Scientist: What strikes me about this site is a cysteine in the middle of a helix, with greasy side chains on one side and a crowd of lysines and arginines on the other. The target is a DUF2200 domain-containing protein from Candidatus Cryptobacteroides sp., and the binder is a nanobody. Here are the two chains, each numbered sequentially from its first residue.
Target: MAVNIFEMAFAKVYPCLIAKAERKGRTRDEVLLVTSWMTGYSPEQLEEMLLSDATYGQFLSGAPAMNPARLDVRGKVCGVQVETIEDPMMRDLRTLDKLVDELAKGWTIEKITGKRI
Starting nanobody: EVQLVESGGGLVEAGGSLRLSCVASGLTSEIYGMAWFRQVPGQEREFVSHINLEDGTTYYADSVKGRFTISRDNAKNAMYLQMNELKPDDTAVYYCAALGEDSAFPFDRYEYSFWGQGTQVTVSS

Backbone model:
């Protein structure tokens, strides 16, 4: 039976993204910043959610203001081309994963949140 | 190259115990986590347990929590799965796996880039 990441606690899943960035010398605050850019949650709201029982699915579906520019995020993460994902919830999951991957690869916040070619 | 070799499988009666071992070679500092998965023929590989190689944090599937313990020996590049109170439903091929460099989510089999060849565990009633 496959694990359903959307039913898992945000407080269990999100630290994995933070750890991915921190392994490459980036900071927790930078992960919060790109998450805020994508979702409209403030860093304070994200920290509160980490102390709650919210699921990862609730985190994604409850985003106050998904940034349309997130749909310009392209490229591969864990063998999957993000822009090819048809399910909107799964695409948002992998889009955030891709933003954190870009942090880990040394991209500046300006490049990550800037206009993409 | 990363290579993972499992051992310790076998036949055991229900209620018994086994300890699986996974010896790793070729691990880089980029590989931060290892896990056990299991597979019954005709089904997808199922997550069992994960250990973070940097801080020792562990995760368990609900079906094994309290019965199985994952651990490691850094000096030997070895990971273990202590399986207690075994049930017939635990019968499967058990795989050792290691995360890839860009992996984030240790409970999803698609995040794992390196796999052992498996060791059979059979629990008889």
């Amino acid at each position: 039976m496959a694990v359903n990441i959307f039913e898992m606690a945000f407080a269990k899943v999100y630290p994995c993204l933070i750890a991915k960035a921190e392994r490459k010398g980036r900071t927790r605050d930078e992960v919060l910043l790109v998450t805020s850019w994508m979702t409209g949650y403030s860093p304070e709201q994200l920290e509160e959610m980490l102390l709650s029982d919210a699921t990862y699915g609730q985190f994604l579906s409850g985003a106050p203001a998904m940034n349309p520019a997130r749909l310009d995020v392209r490229g591969k993460v864990c063998g999957v081309q993000v822009e090819t994902i048809e399910d909107p919830m799964m695409r948002d999951l992998r889009t955030l994963d891709k933003l954190v991957d870009e942090l880990a690869k040394g991209w500046t916040i300006e490049k990550i949140t800037g206009k993409r070619i | 190259e990363v290579q993972l070799v499992e051992s310790g499988g076998g036949l055991v009666e229900a209620g018994g115990s086994l300890r699986l071992s996974c010896v790793a070679s070729g691990l880089t500092s980029e590989i931060y986590g290892m896990a056990w998965f299991r597979q019954v023929p005709g089904q997808e590989r199922e997550f069992v347990s994960h250990i973070n190689l940097e801080d020792g944090t562990t995760y368990y599937a609900d079906s094994v929590k309290g019965r199985f313990t994952i651990s490691r020996d850094n000096a030997k590049n070895a990971m273990y799965l202590q399986m207690n109170e075994l049930k017939p439903d635990d019968t499967a091929v058990y795989y050792c796996a290691a995360l890839g460099e860009d992996s984030a989510f240790p409970f999803d089999r698609y995040e794992y880039s390196f796999w052992g060849q498996g060791t059979q565990v059979t629990v008889s009633s």

Colleague: That cysteine is the target's C16. Every structure and every binding effect we discuss is a computer prediction, not a measurement. In the starting model, the binder's third loop, CDR3, does most of the work. Its F105 and F107 sit among the target's I5, V13 and neighboring greasy residues, P106 rests on C16, and acids at 108 and 111 pair with the target's R94.

Scientist: Trial 1 is a swap in CDR2, Y to I at position 59. The tyrosine lies against the target's K12. What happens?

Colleague: The swap is computed to be neutral, so the working design stays as it is. I59 has no steady contact with the target. Losing the ring costs little, which suggests that its contact with the lysine contributes little.

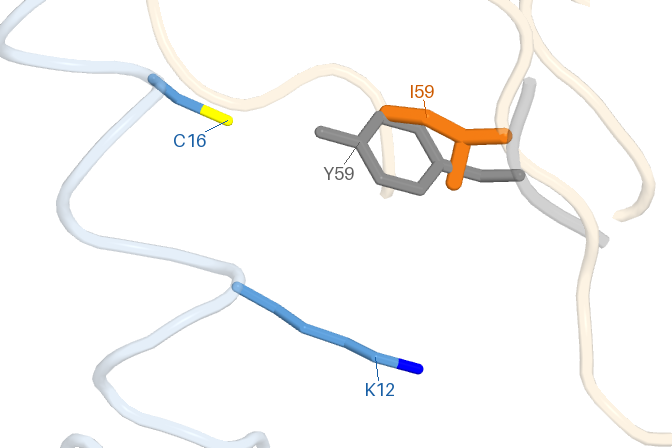
Y to I at position 59, near the target's K12 and C16; the old side chain is gray, the new one orange and the target's residues blue. Dashes in these pictures mark polar contacts in a single prediction; the text goes by what most predictions agree on, which may be fewer bonds.

Scientist: Trial 2 moves to CDR3, with F to D at position 107. The phenylalanine touches the target's V3, I5, M8 and V13.

Colleague: This is computed to be strongly unfavorable, and the phenylalanine stays. The model no longer settles on a binding arrangement. The likely reason is that a charged aspartate is poorly suited to such greasy surroundings.

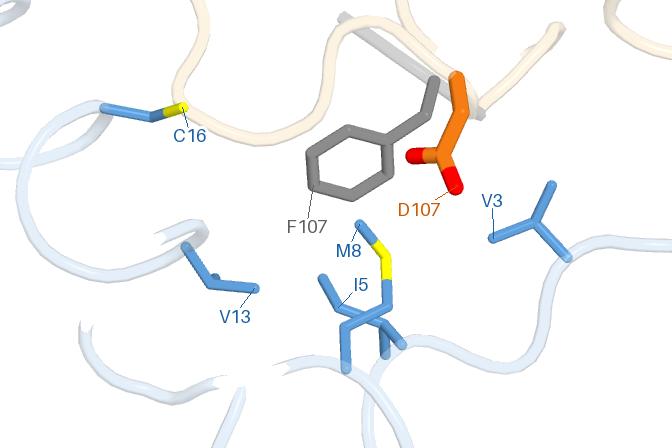
F to D at position 107, laid onto the earlier design's pose, with the target's V3, I5, M8, V13 and C16.

Scientist: Trial 3 tries the same position with a greasy residue, F to L at 107. The starting contacts are the same four.

Colleague: Again the prediction is strongly unfavorable, with no dependable placement, so F107 remains. Leucine is greasy too, so polarity can't be the whole story. I infer that the breadth of an aromatic ring matters here.

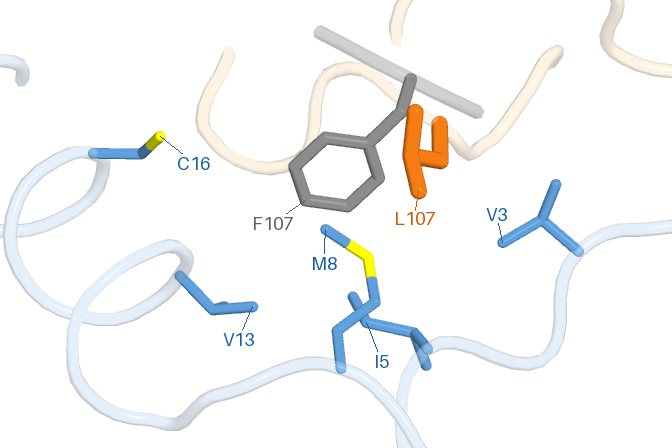
F to L at position 107, with the target's V3, I5, M8, V13 and C16.

Scientist: Trial 4 goes next door, D to L at position 108. That aspartate forms a salt bridge with the target's R94.

Colleague: The swap is computed to be favorable, and it joins the working design. L108 gives up the salt bridge and rests on the target's I5, while the binder's F107 now also touches C16. A greasy side chain probably suits I5 better than an acid does, and E111 is still there to pair with R94.

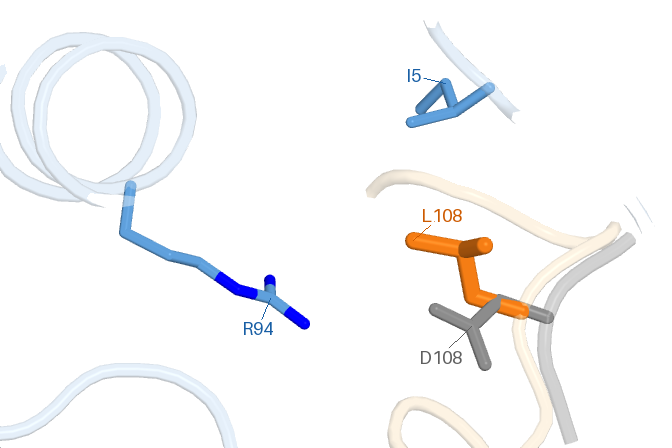
D to L at position 108, with the target's I5 and R94.

Scientist: Trial 5 combines three CDR3 swaps: L to A at position 99, E to H at 101 and F to Y at 107. L99 has no steady contact, E101 has a salt bridge with the target's K24, and F107 touches I5, M8, V13 and C16.

Colleague: Together they are computed to be favorable, and all three are carried forward. H101 hydrogen-bonds to the target's R23 through both backbone and side chain, and lies against R23 and K24. Y107 now touches M8 and K12, and A104 gains K20. A99 still touches nothing steadily. Tyrosine keeps the ring and adds a polar group, which may suit the lysine side, but the trial can't say which swap earns the gain.

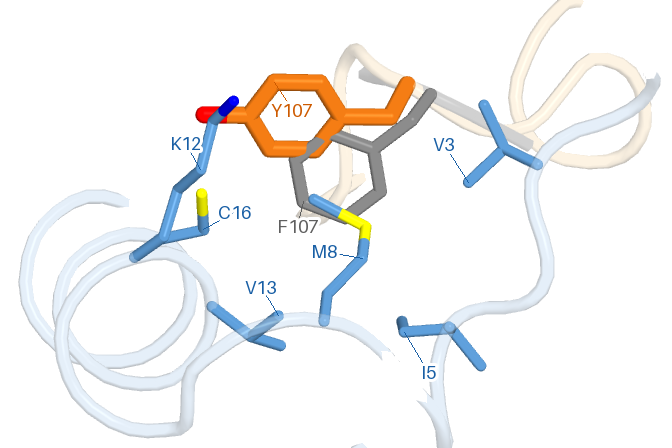
F to Y at position 107, with the target's V3, I5, M8, K12, V13 and C16.

Scientist: Trial 6 is E to Q at position 111. The glutamate has its salt bridge with the target's R94, though it also sits near the like-charged D97.

Colleague: It is computed to be strongly unfavorable, so E111 stays. The predicted pose falls apart. Glutamine is nearly the same size but carries no charge, so the lost attraction to R94 is the natural suspect, even with D97 close by.

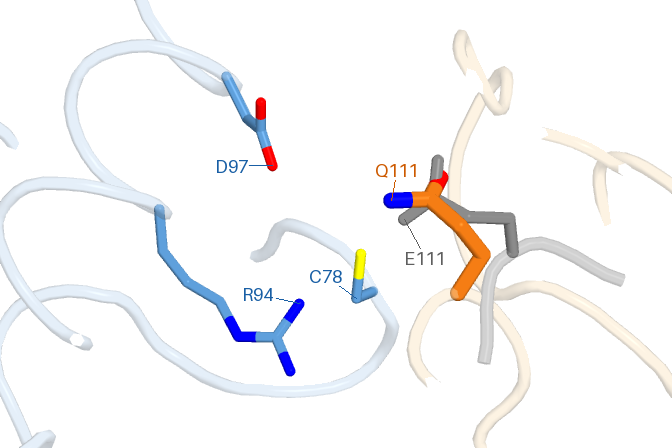
E to Q at position 111, with the target's C78, R94 and D97.

Scientist: Trial 7 makes three swaps: A to V at position 104, L to F at 108 and Y to F at 110. A104 touches the target's K20, L108 touches V3 and I5, and Y110 only grazes C78.

Colleague: The set is computed to be strongly unfavorable, and none of it is kept. Oddly, the new side chains find plenty to touch: V104 meets C16, L17 and K20, F108 meets N4, I5 and M8, and F110 meets I5 and R94. But H101 and S103 lose their backbone hydrogen bonds to R23, and P106 leaves C16. Perhaps the added bulk at 104 and 108 pushes the loop out of place.

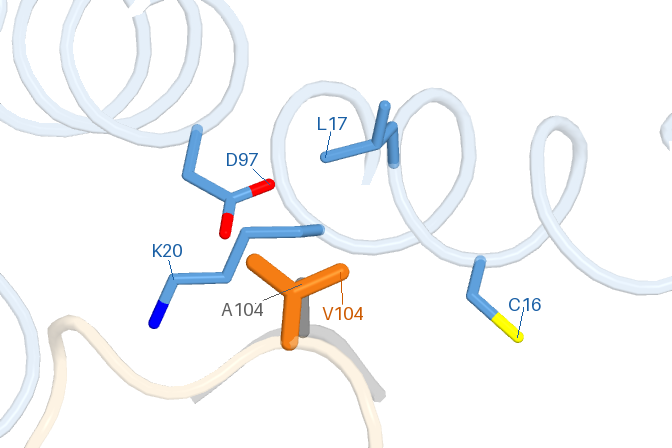
A to V at position 104, with the target's C16, L17, K20 and D97.

Scientist: Trial 8 pairs Y to F at position 32, in CDR1, with Y to L at 110. Y32 lies against the target's R23, and Y110 still grazes C78.

Colleague: The pair is computed to be unfavorable, though not drastically so, and the working design keeps both tyrosines. F32 still lies on R23, and L110 has only slight contact with C78 and R94. These contacts don't explain the drop.

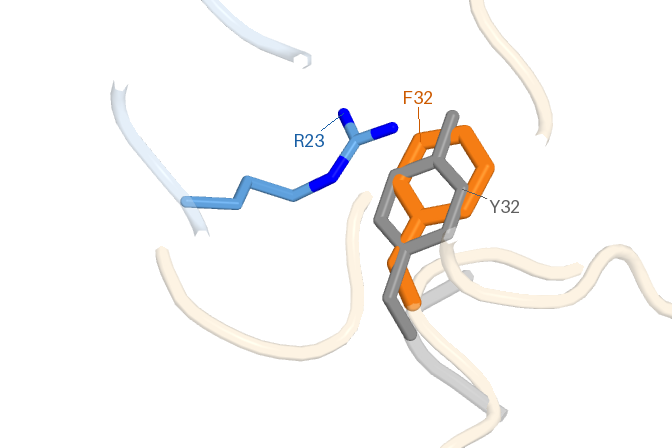
Y to F at position 32, with the target's R23.

Scientist: Trial 9 has D to Y at position 102, P to L at 106 and Y to G at 110. D102 makes a backbone hydrogen bond to the target's K20, while its side chain bonds to the backbone of C78. P106 sits on C16, and Y110 is as before.

Colleague: Computed to be strongly unfavorable, the trio is dropped, and no reliable pose survives. Replacing D102 removes a negative charge from a very positive neighborhood, which may hurt, but the swaps at 106 and 110 could be just as much to blame.

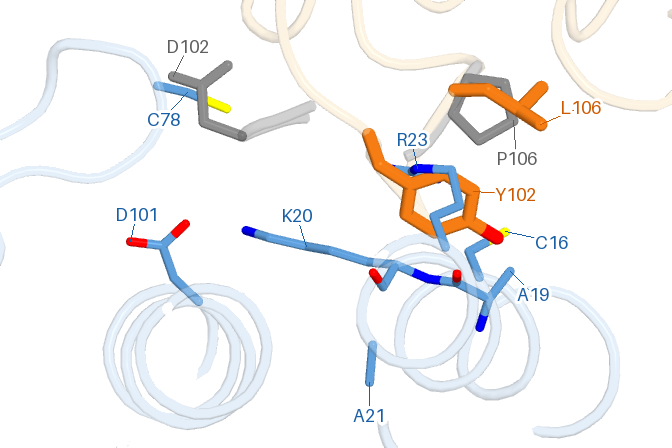
D to Y at position 102 and P to L at 106, laid onto the earlier design's pose, with the target's C16, A19, K20, A21, R23, C78 and D101.

Scientist: Trial 10 swaps A to M at position 104 and L to V at 108. A104 touches the target's K20, and L108 touches V3 and I5.

Colleague: That, too, is computed to be strongly unfavorable, so A104 and L108 stay. The model finds no trustworthy arrangement. Methionine may be too large for the space at 104, and valine may reach less far than leucine at 108; the trial doesn't separate them.

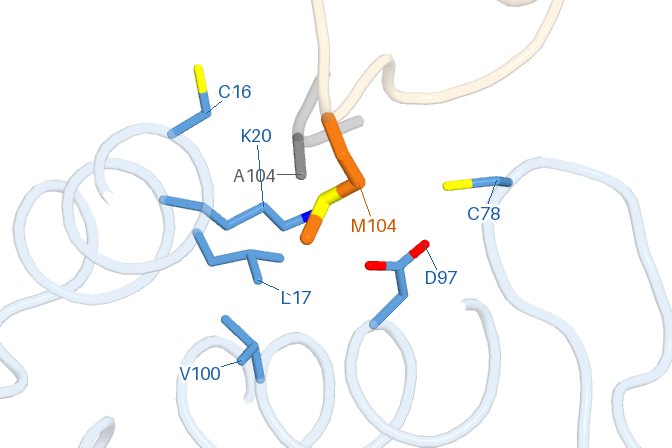
A to M at position 104, with the target's C16, L17, K20, C78, D97 and V100.

Scientist: Trial 11 is E to S at position 54, in CDR2. In the working design, that glutamate has no steady contact.

Colleague: The effect is computed to be neutral, and the glutamate is retained. S54 touches nothing steadily either, so there is little for the swap to lose in this pose.

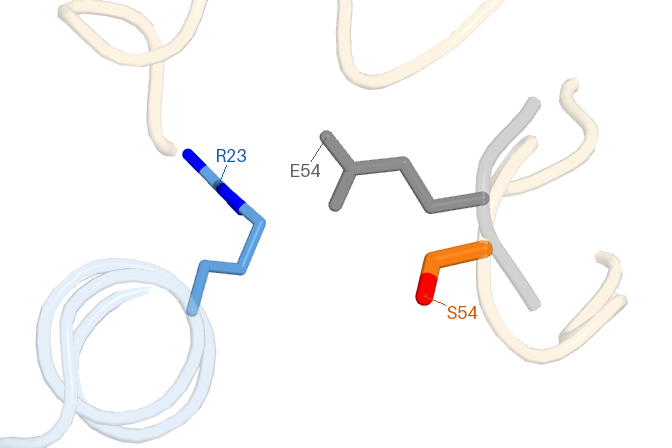
E to S at position 54, with the target's R23.

Scientist: Trial 12 joins T to R at position 57, in CDR2, with G to K at 100, in CDR3. Neither old residue has a steady contact.

Colleague: This pair is computed to be favorable, and both swaps enter the working design. R57 lies on the target's A19 and forms a salt bridge with E22, despite the like-charged R23 nearby. The whole pose shifts: N52 and E54 now reach R23, E54 pairs with K24, and Y32 lets go of R23. K100 has no steady contact, so the new pairing with E22 is the likelier source of the gain, though the two aren't tested apart.

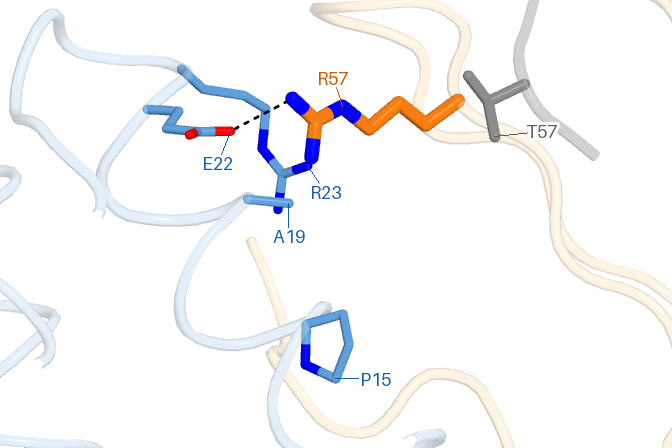
T to R at position 57, with the target's P15, A19, E22 and R23.

Scientist: Trial 13 brings D to Q at position 55, H to Y at 101 and P to M at 106. D55 has a salt bridge with the target's R23, H101 now touches C78, and P106 touches C16.

Colleague: They are computed to be strongly unfavorable as a group, and the old residues remain. The binding pose is lost. Glutamine can't replace D55's charge opposite R23, which is a plausible cause, but not an isolated one.

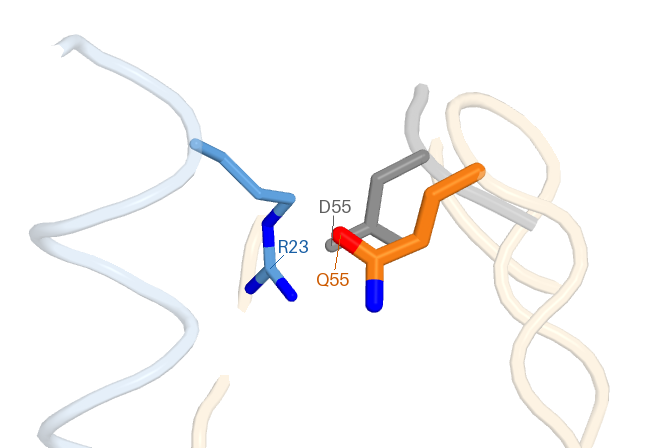
D to Q at position 55, with the target's R23.

Scientist: Trial 14 swaps E to D at position 54 and Y to N at 107. E54 now touches R23 and pairs with K24. Y107 touches M8, K12 and C16, and its side chain hydrogen-bonds to the backbone of K12.

Colleague: Once more the prediction is strongly unfavorable, without a credible pose, and neither swap is kept. Asparagine is polar but has no ring, so it probably can't cover the same greasy surface. The shorter acid at 54 may also contribute.

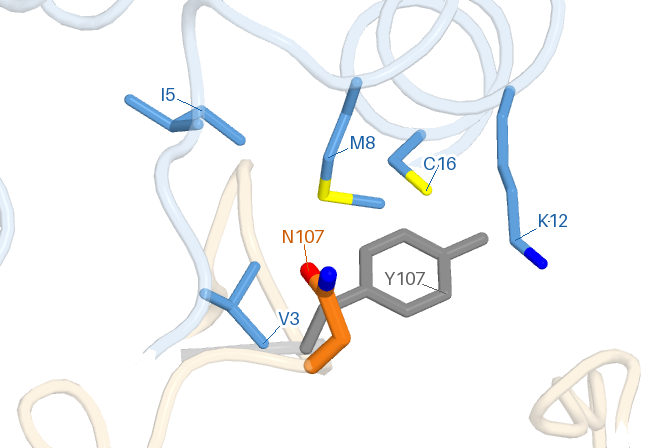
Y to N at position 107, laid onto the earlier design's pose, with the target's V3, I5, M8, K12 and C16.

Scientist: Trial 15 has I to L at position 31, H to S at 101 and Y to F at 107. I31 has no steady contact, H101 touches C78, and Y107 has the contacts you just heard.

Colleague: The combination is computed to be strongly unfavorable, so the working design is unchanged. F107 turns to I5, M8 and V13 and loses K12, while S101 hardly reaches C78. The missing polar group at 107 may matter, but S101 could share the blame.

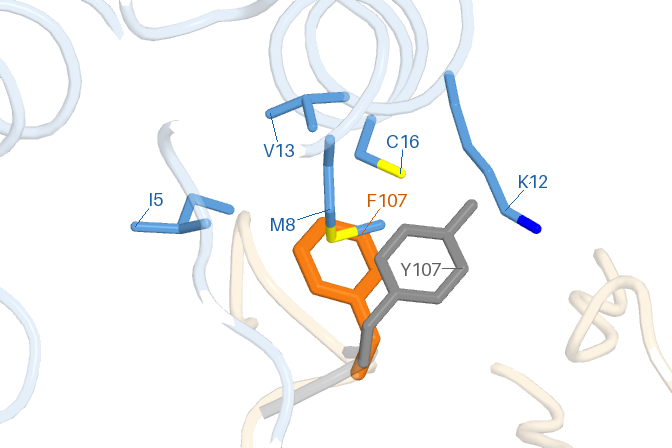
Y to F at position 107, with the target's I5, M8, K12, V13 and C16.

Scientist: Trial 16 is P to I at position 106, where the proline rests on the target's C16.

Colleague: The swap is computed to be favorable, and it is carried forward. I106 still touches C16, A104 now reaches it too, and Y107 moves off it. Isoleucine offers more greasy surface than proline, which may help, although the contacts alone don't settle it.

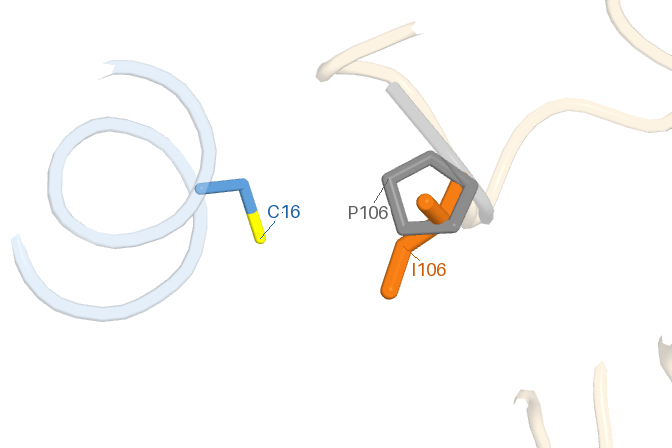
P to I at position 106, with the target's C16.

Scientist: So which design comes out best overall?

Colleague: The one that now includes I106. It is computed to be far better than the start.
Best design: EVQLVESGGGLVEAGGSLRLSCVASGLTSEIYGMAWFRQVPGQEREFVSHINLEDGRTYYADSVKGRFTISRDNAKNAMYLQMNELKPDDTAVYYCAAAKHDSAFIYLRYEYSFWGQGTQVTVSS

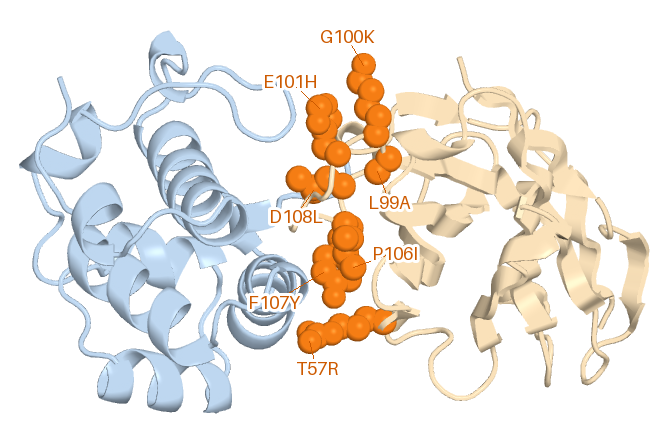
The whole final complex, with the target pale blue, the binder pale orange and the side chains that differ from the start shown as orange spheres.

Scientist: What does this target want from a binder, then?

Colleague: The predictions favor a greasy CDR3 center with acids around it. F105, never varied, sits among I5, V13 and L93. Position 106 takes a greasy residue against C16, with isoleucine preferred to proline. Position 107 wants a broad ring: aspartate and leucine fail there on their own, and tyrosine is the current choice, though its advantage over phenylalanine is never isolated. Leucine at 108 beats aspartate, while phenylalanine and valine appear only in failed combinations.

Scientist: And the charges?

Colleague: E111 is the clearest case, because removing its charge alone ruins the prediction. D55, E54 and D102 also face the positive patch of R23, K24 and K20, so keeping them acidic looks sensible, with less certainty. R57 is the useful exception, since it has E22 to pair with. I'd avoid an acid at 107, and be wary of extra bulk at 104, where the larger residues fail only alongside other swaps. Whether any of these designs really binds is still unknown.